The target is the transcription antitermination protein NusB from Alphaproteobacteria.

Target sequence: MTGAAGTFGAASTKSTPAGRRRSAARLAAVQALYEMDMAGAEADEVLEEFLQMRWRHGAAHDDASGPAPRGGDDTPDGGAMTEPDNEFLGDLVHGVSTRRQELDGLIAQALSGERTVDRLETLLRVILRGGAYELSAKPDVPAAVVITEYLDVAHAFFDDKGVSLVNGVLDHLARNLRAGEF

Starting nanobody, numbered sequentially along the chain: QLQLVESGGGLVQAGGSLRLSCTASGRTGIMGWFRQGPGKEREFVASIIWNFDYTYYADSVKGRFTISRDNAKNTLYLQMNSLKSEDTAVYYCAKAGEGFFPFDGRYEEGFVVWGKGTRVTVSS

All structures and effects on binding described here are computed predictions, not measurements.

Will NusB be bound less tightly after the binder edit asparagine 51 to tryptophan?

Result: Yes, it is predicted to be bound far less tightly. Binder Asn51, in the second binding loop (CDR2), hydrogen-bonds to the backbone of target Asp152. The mutant cannot be placed reliably, so crowding by the large ring is only an inference. The starting design remains the baseline, meaning the best design so far.

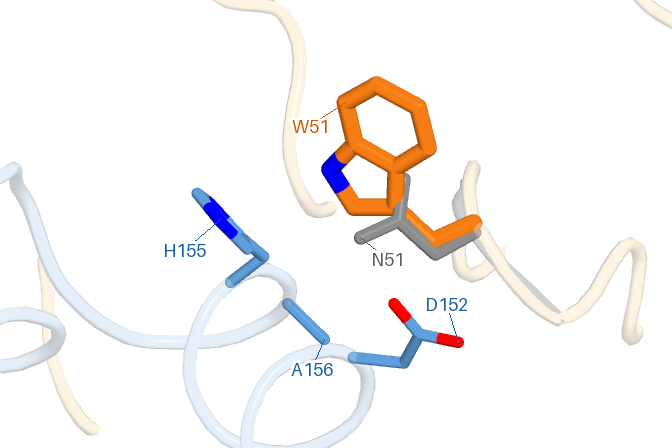
Asparagine 51 to tryptophan, with the old side chain gray, the new one orange, and target Asp152, His155 and Ala156 blue. Only one of the repeated predictions is pictured each time, with dashes for its possible hydrogen bonds; the text counts only contacts that most of the models share.

Do threonine 55 to serine and glutamate 98 to aspartate undermine what the baseline does well?

Result: No, predicted binding keeps pace, and the baseline stays. Binder position 55 only grazes NusB either way. In CDR3, the shorter Asp98 keeps the hydrogen bond to the backbone of target Asp159 and still sits near that residue's like charge. The binder shifts, and its Arg27 loses a salt bridge to Asp159 without evident net cost.

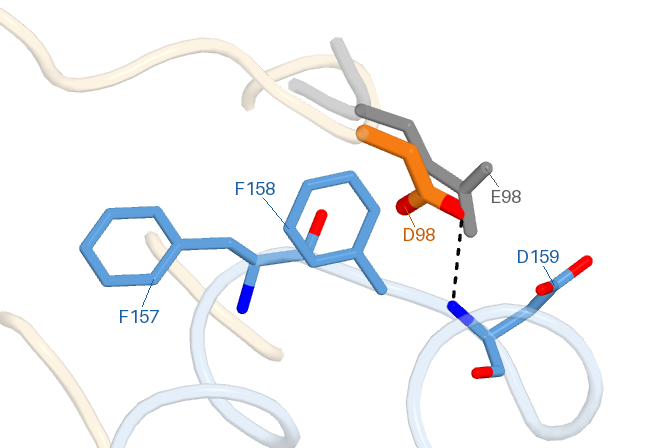
Glutamate 98 to aspartate, with target Phe157, Phe158 and Asp159.

Can you tell whether glutamate 108 to arginine improves or worsens binding?

Result: Neither; it looks neutral in the prediction and is not kept. The pose moves, but neither side chain makes lasting contact with NusB, which probably explains why reversing the charge matters so little.

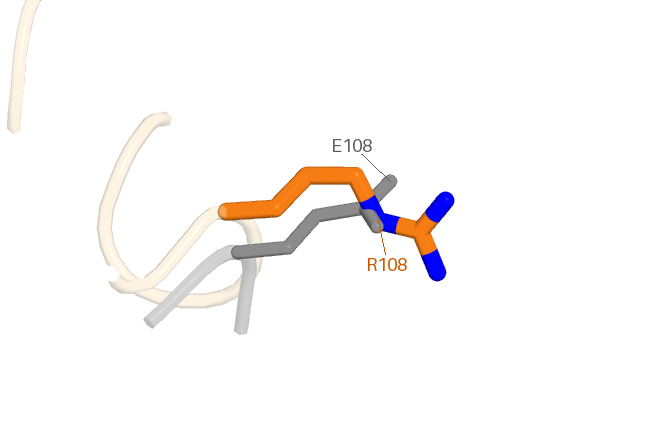
Glutamate 108 to arginine, with no target residue near enough to draw.

Will the target be held less tightly after isoleucine 30 to tryptophan, asparagine 51 to glutamine and phenylalanine 103 to asparagine?

Result: Yes, the predicted hold is weaker. Binder position 30, in CDR1, stops resting against target Phe157, and position 103, in CDR3, leaves target Glu35. Binder Gln51 finds a hydrogen bond to the backbone of target His155, but binder Arg27 loses its salt bridge. Lost packing may outweigh the new bond, though no single edit can be blamed.

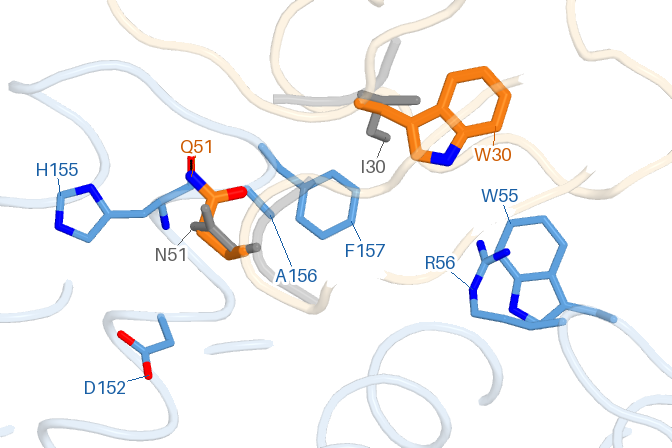
Asparagine 51 to glutamine and isoleucine 30 to tryptophan, with target residues including Asp152, His155, Ala156 and Phe157.

Does asparagine 51 to tyrosine undermine the baseline's fit?

Result: Yes, it weakens predicted binding. No dependable pose shows what replaces the hydrogen bond to target Asp152. Taken with the tryptophan mutant, this suggests that aromatic bulk at binder position 51 fits poorly against the target's helix.

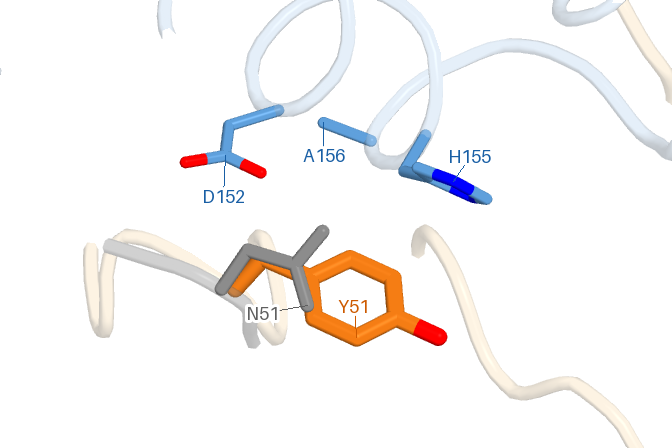
Asparagine 51 to tyrosine, with target Asp152, His155 and Ala156.

Do phenylalanine 52 to tyrosine, tyrosine 54 to threonine and glutamate 98 to proline improve or worsen binding?

Result: They greatly worsen predicted binding. In the baseline, binder Phe52 and Tyr54 both lie against target Leu27, while binder Glu98 meets the target loop at Phe158 and Asp159. The edits alter both patches, and proline also constrains the backbone, but the mutant's placement is too uncertain to reveal which change matters.

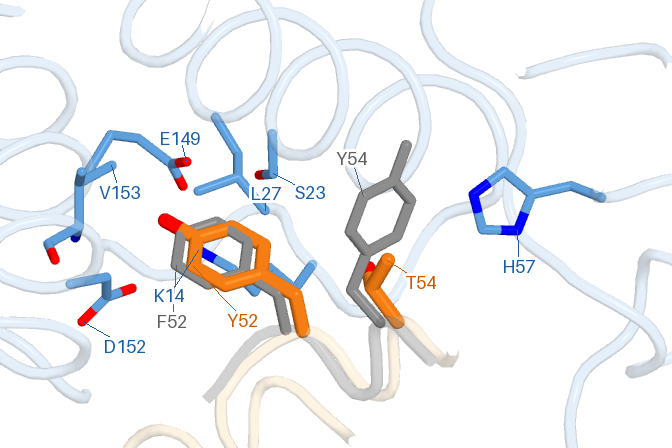
Phenylalanine 52 to tyrosine and tyrosine 54 to threonine, with target residues including Ser23, Leu27, Asp152 and Val153.

Will NusB be bound less tightly after isoleucine 30 to valine?

Result: No, tighter binding is predicted, and this mutant becomes the baseline. Valine is one carbon smaller yet still rests on target Phe157. The binder shifts so that its Ile49 also meets that ring. Trimming the side chain may let two hydrophobic residues settle around Phe157 together.

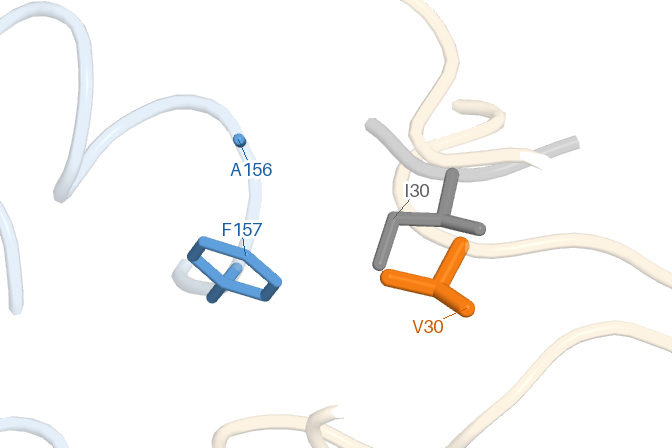
Isoleucine 30 to valine, with target Ala156 and Phe157.

Do tyrosine 54 to histidine and glycine 99 to phenylalanine undermine the new baseline?

Result: Yes, predicted binding falls sharply, and no trustworthy pose emerges. Histidine offers target Leu27 a smaller, more polar partner. Binder Gly99 normally makes a backbone-to-backbone hydrogen bond with target Phe157, a close approach that a side chain could obstruct. Either edit might be responsible.

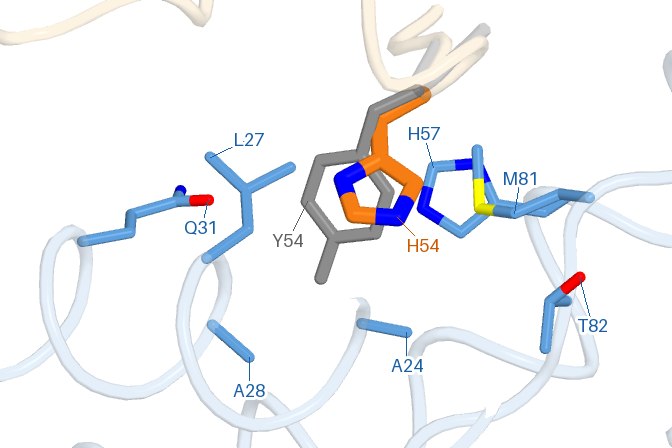
Tyrosine 54 to histidine, laid onto the earlier design's pose, with target residues including Leu27, Gln31 and Met81.

Can you tell whether tyrosine 54 to valine and phenylalanine 103 to methionine improve or worsen binding?

Result: They improve predicted binding, and both join the baseline. Binder Val54 keeps contact with target Leu27 while giving up Met81, and binder Met103 reaches target Tyr34 as well as Glu35. Flexible methionine may follow that helix better, although the edits share the credit. The gain comes despite binder Ile49 leaving Leu27 and binder Asn51 losing its hydrogen bond.

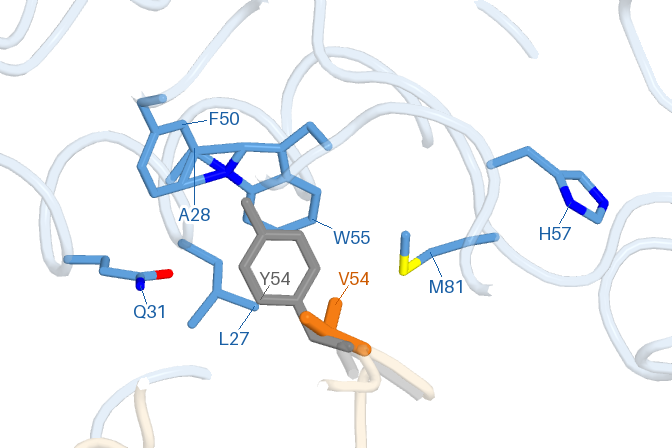
Tyrosine 54 to valine, with target residues including Leu27, Gln31 and Met81.

Will the target be held less tightly after glycine 29 to isoleucine and glutamate 98 to tyrosine?

Result: Yes, far less tightly, according to the prediction. Binder Gly29 only brushes target Ala156, while binder Glu98 hydrogen-bonds to the backbone of target Asp159. Added bulk or loss of that bond could be costly, but there is no reliable pose to distinguish them.

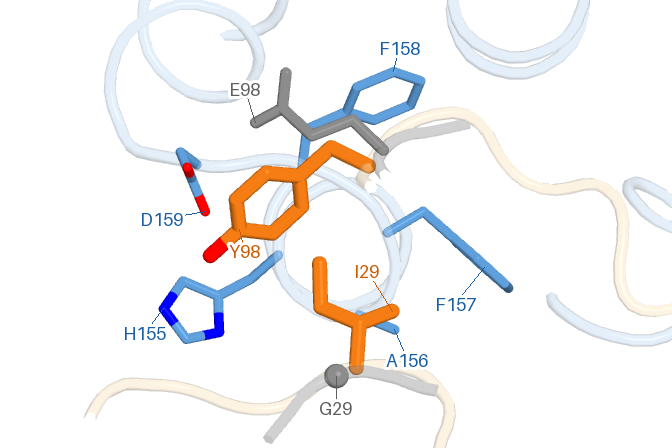
Glutamate 98 to tyrosine and glycine 29 to isoleucine, laid onto the earlier design's pose, with target His155 through Asp159.

Do arginine 27 to leucine and valine 30 to alanine undermine what the baseline does well?

Result: Yes, they severely undermine predicted binding. Binder Arg27 hydrogen-bonds to the backbone of target His155, whereas leucine finds no stable partner. Binder Ala30 loses target Phe157 and merely skims Ala156. CDR1 thus gives up a polar and a hydrophobic contact together, which plausibly explains the drop.

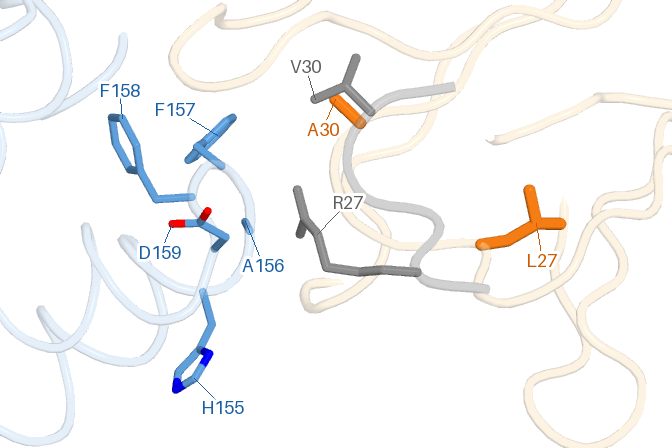
Arginine 27 to leucine and valine 30 to alanine, with target His155 through Asp159.

Is binding improved or worsened by valine 54 to leucine, glycine 99 to isoleucine and methionine 103 to tyrosine?

Result: It is predicted to be much worse. All three residues grow, at sites facing target Leu27, Phe157 and Tyr34 respectively. Replacing binder Gly99 is again a suspect, but the complex is too uncertain for contacts to settle the matter.

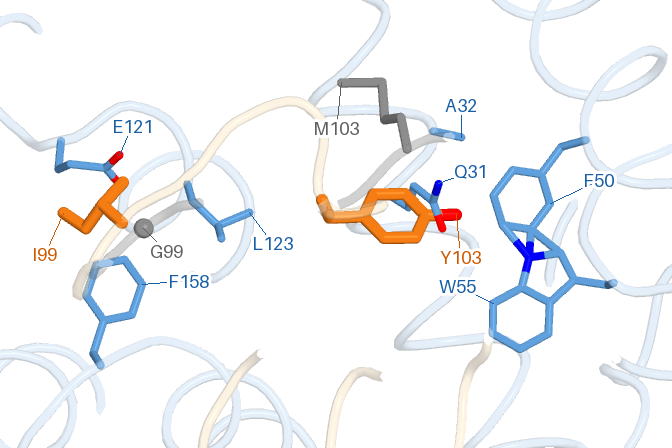
Methionine 103 to tyrosine and glycine 99 to isoleucine, laid onto the earlier design's pose, with target residues including Gln31, Glu121, Leu123 and Phe158.

Will NusB be bound less tightly after isoleucine 49 to valine and glycine 99 to valine?

Result: Yes, much weaker binding is expected. Binder Val99 presses against target Glu121 and Phe158, and the backbone bond to target Phe157 disappears. Binder position 49 also leaves Phe157, moving to target Leu27. New contacts form as the binder shifts, but they apparently cannot replace the hold on Phe157.

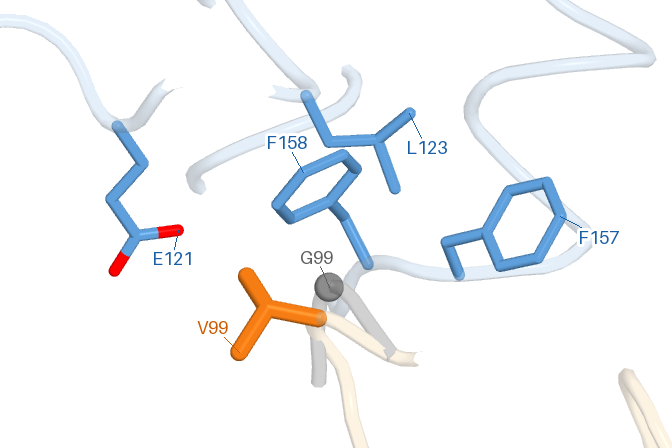
Glycine 99 to valine, with target Glu121, Leu123, Phe157 and Phe158.

Do asparagine 51 to serine, tyrosine 56 to leucine and aspartate 104 to serine undermine the baseline's fit?

Result: No, they build on it in the prediction, and all three are carried forward. Binder Ser51 touches target Ala156 more lightly than asparagine does, binder Leu56 lacks tyrosine's hydrogen bond to target Gln31, and binder position 104 has no regular partner either way. The pose shifts, but these contacts do not explain the gain.

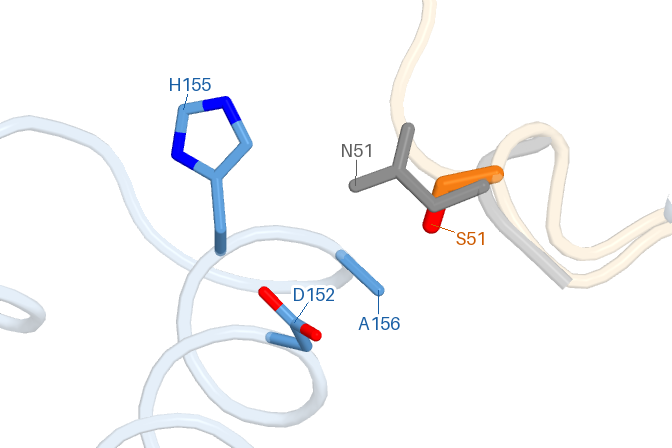
Asparagine 51 to serine, with target Asp152, His155 and Ala156.

Can you tell whether serine 51 to asparagine, phenylalanine 52 to tyrosine and methionine 103 to phenylalanine improve or worsen binding?

Result: They worsen predicted binding, so the baseline stays. Binder Tyr52 keeps its neighbours and adds a hydrogen bond to the backbone of target Val153. Binder Phe103 adds contact with target Gln31, while binder Asn51 only grazes the surface. The cause of the loss is unclear, showing that added contacts need not make a better interface.

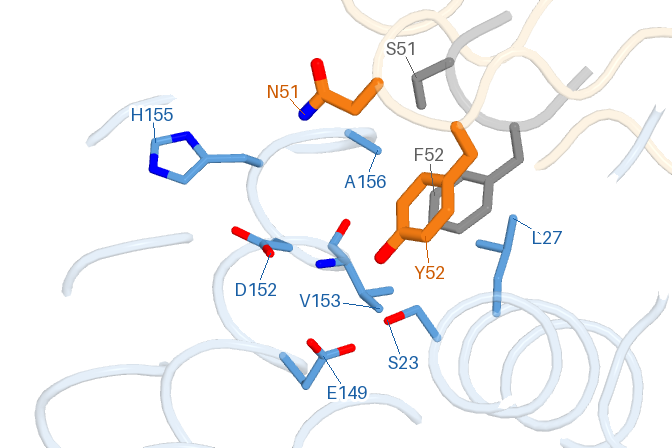
Phenylalanine 52 to tyrosine and serine 51 to asparagine, with target residues including Leu27, Asp152, Val153 and Ala156.

The best design overall combines isoleucine 30 to valine, asparagine 51 to serine, tyrosine 54 to valine, tyrosine 56 to leucine, phenylalanine 103 to methionine and aspartate 104 to serine. Its predicted binding is far better than the starting nanobody's, and its interface is modelled with confidence.

Final sequence: QLQLVESGGGLVQAGGSLRLSCTASGRTGVMGWFRQGPGKEREFVASIIWSFDVTLYADSVKGRFTISRDNAKNTLYLQMNSLKSEDTAVYYCAKAGEGFFPMSGRYEEGFVVWGKGTRVTVSS

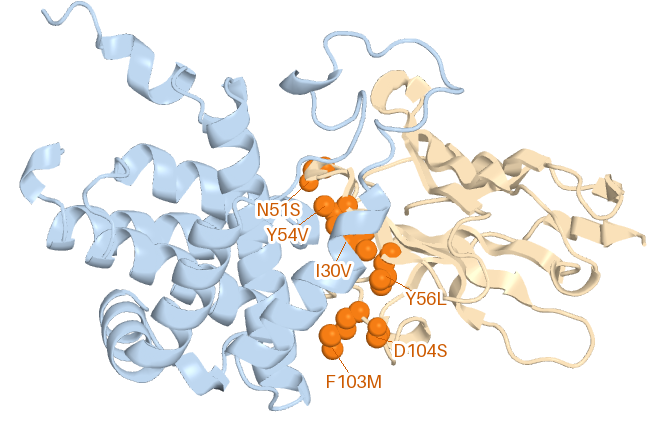
The whole final complex, with the target pale blue, the binder pale orange and side chains that differ from the start as orange spheres.

Against NusB, the predictions favor a binder that gathers around target Phe157. Binder Val30 and Ile49 supply medium-sized hydrophobic side chains, and binder Gly99 bonds to its backbone. Nearby, binder Arg27 offers a long, positive side chain to the backbone of target His155 and Phe158 and forms a salt bridge with target Asp159. Binder Glu98 bonds to that aspartate's backbone despite the like charge, and aspartate also appears tolerated at position 98.

Along the target's helices, the predictions favor nonpolar cover. Binder Phe52 spans target Leu27, Asp152, Val153 and Ala156, while compact binder Val54 meets target Leu27 and, in the final pose, Met81. Flexible binder Met103 lies on target Tyr34 and Glu35. Binder Phe101, never edited, sets its ring among target Leu27, Val30, Gln31, Tyr34, Leu123 and Phe157.

The predictions favor keeping binder position 51 small and avoiding tryptophan or tyrosine there. They also disfavor replacing binder Gly99 or Arg27, or placing alanine or tryptophan at 30, tyrosine at 52, or proline or tyrosine at 98, although these warnings all come from mutants with several edits at once.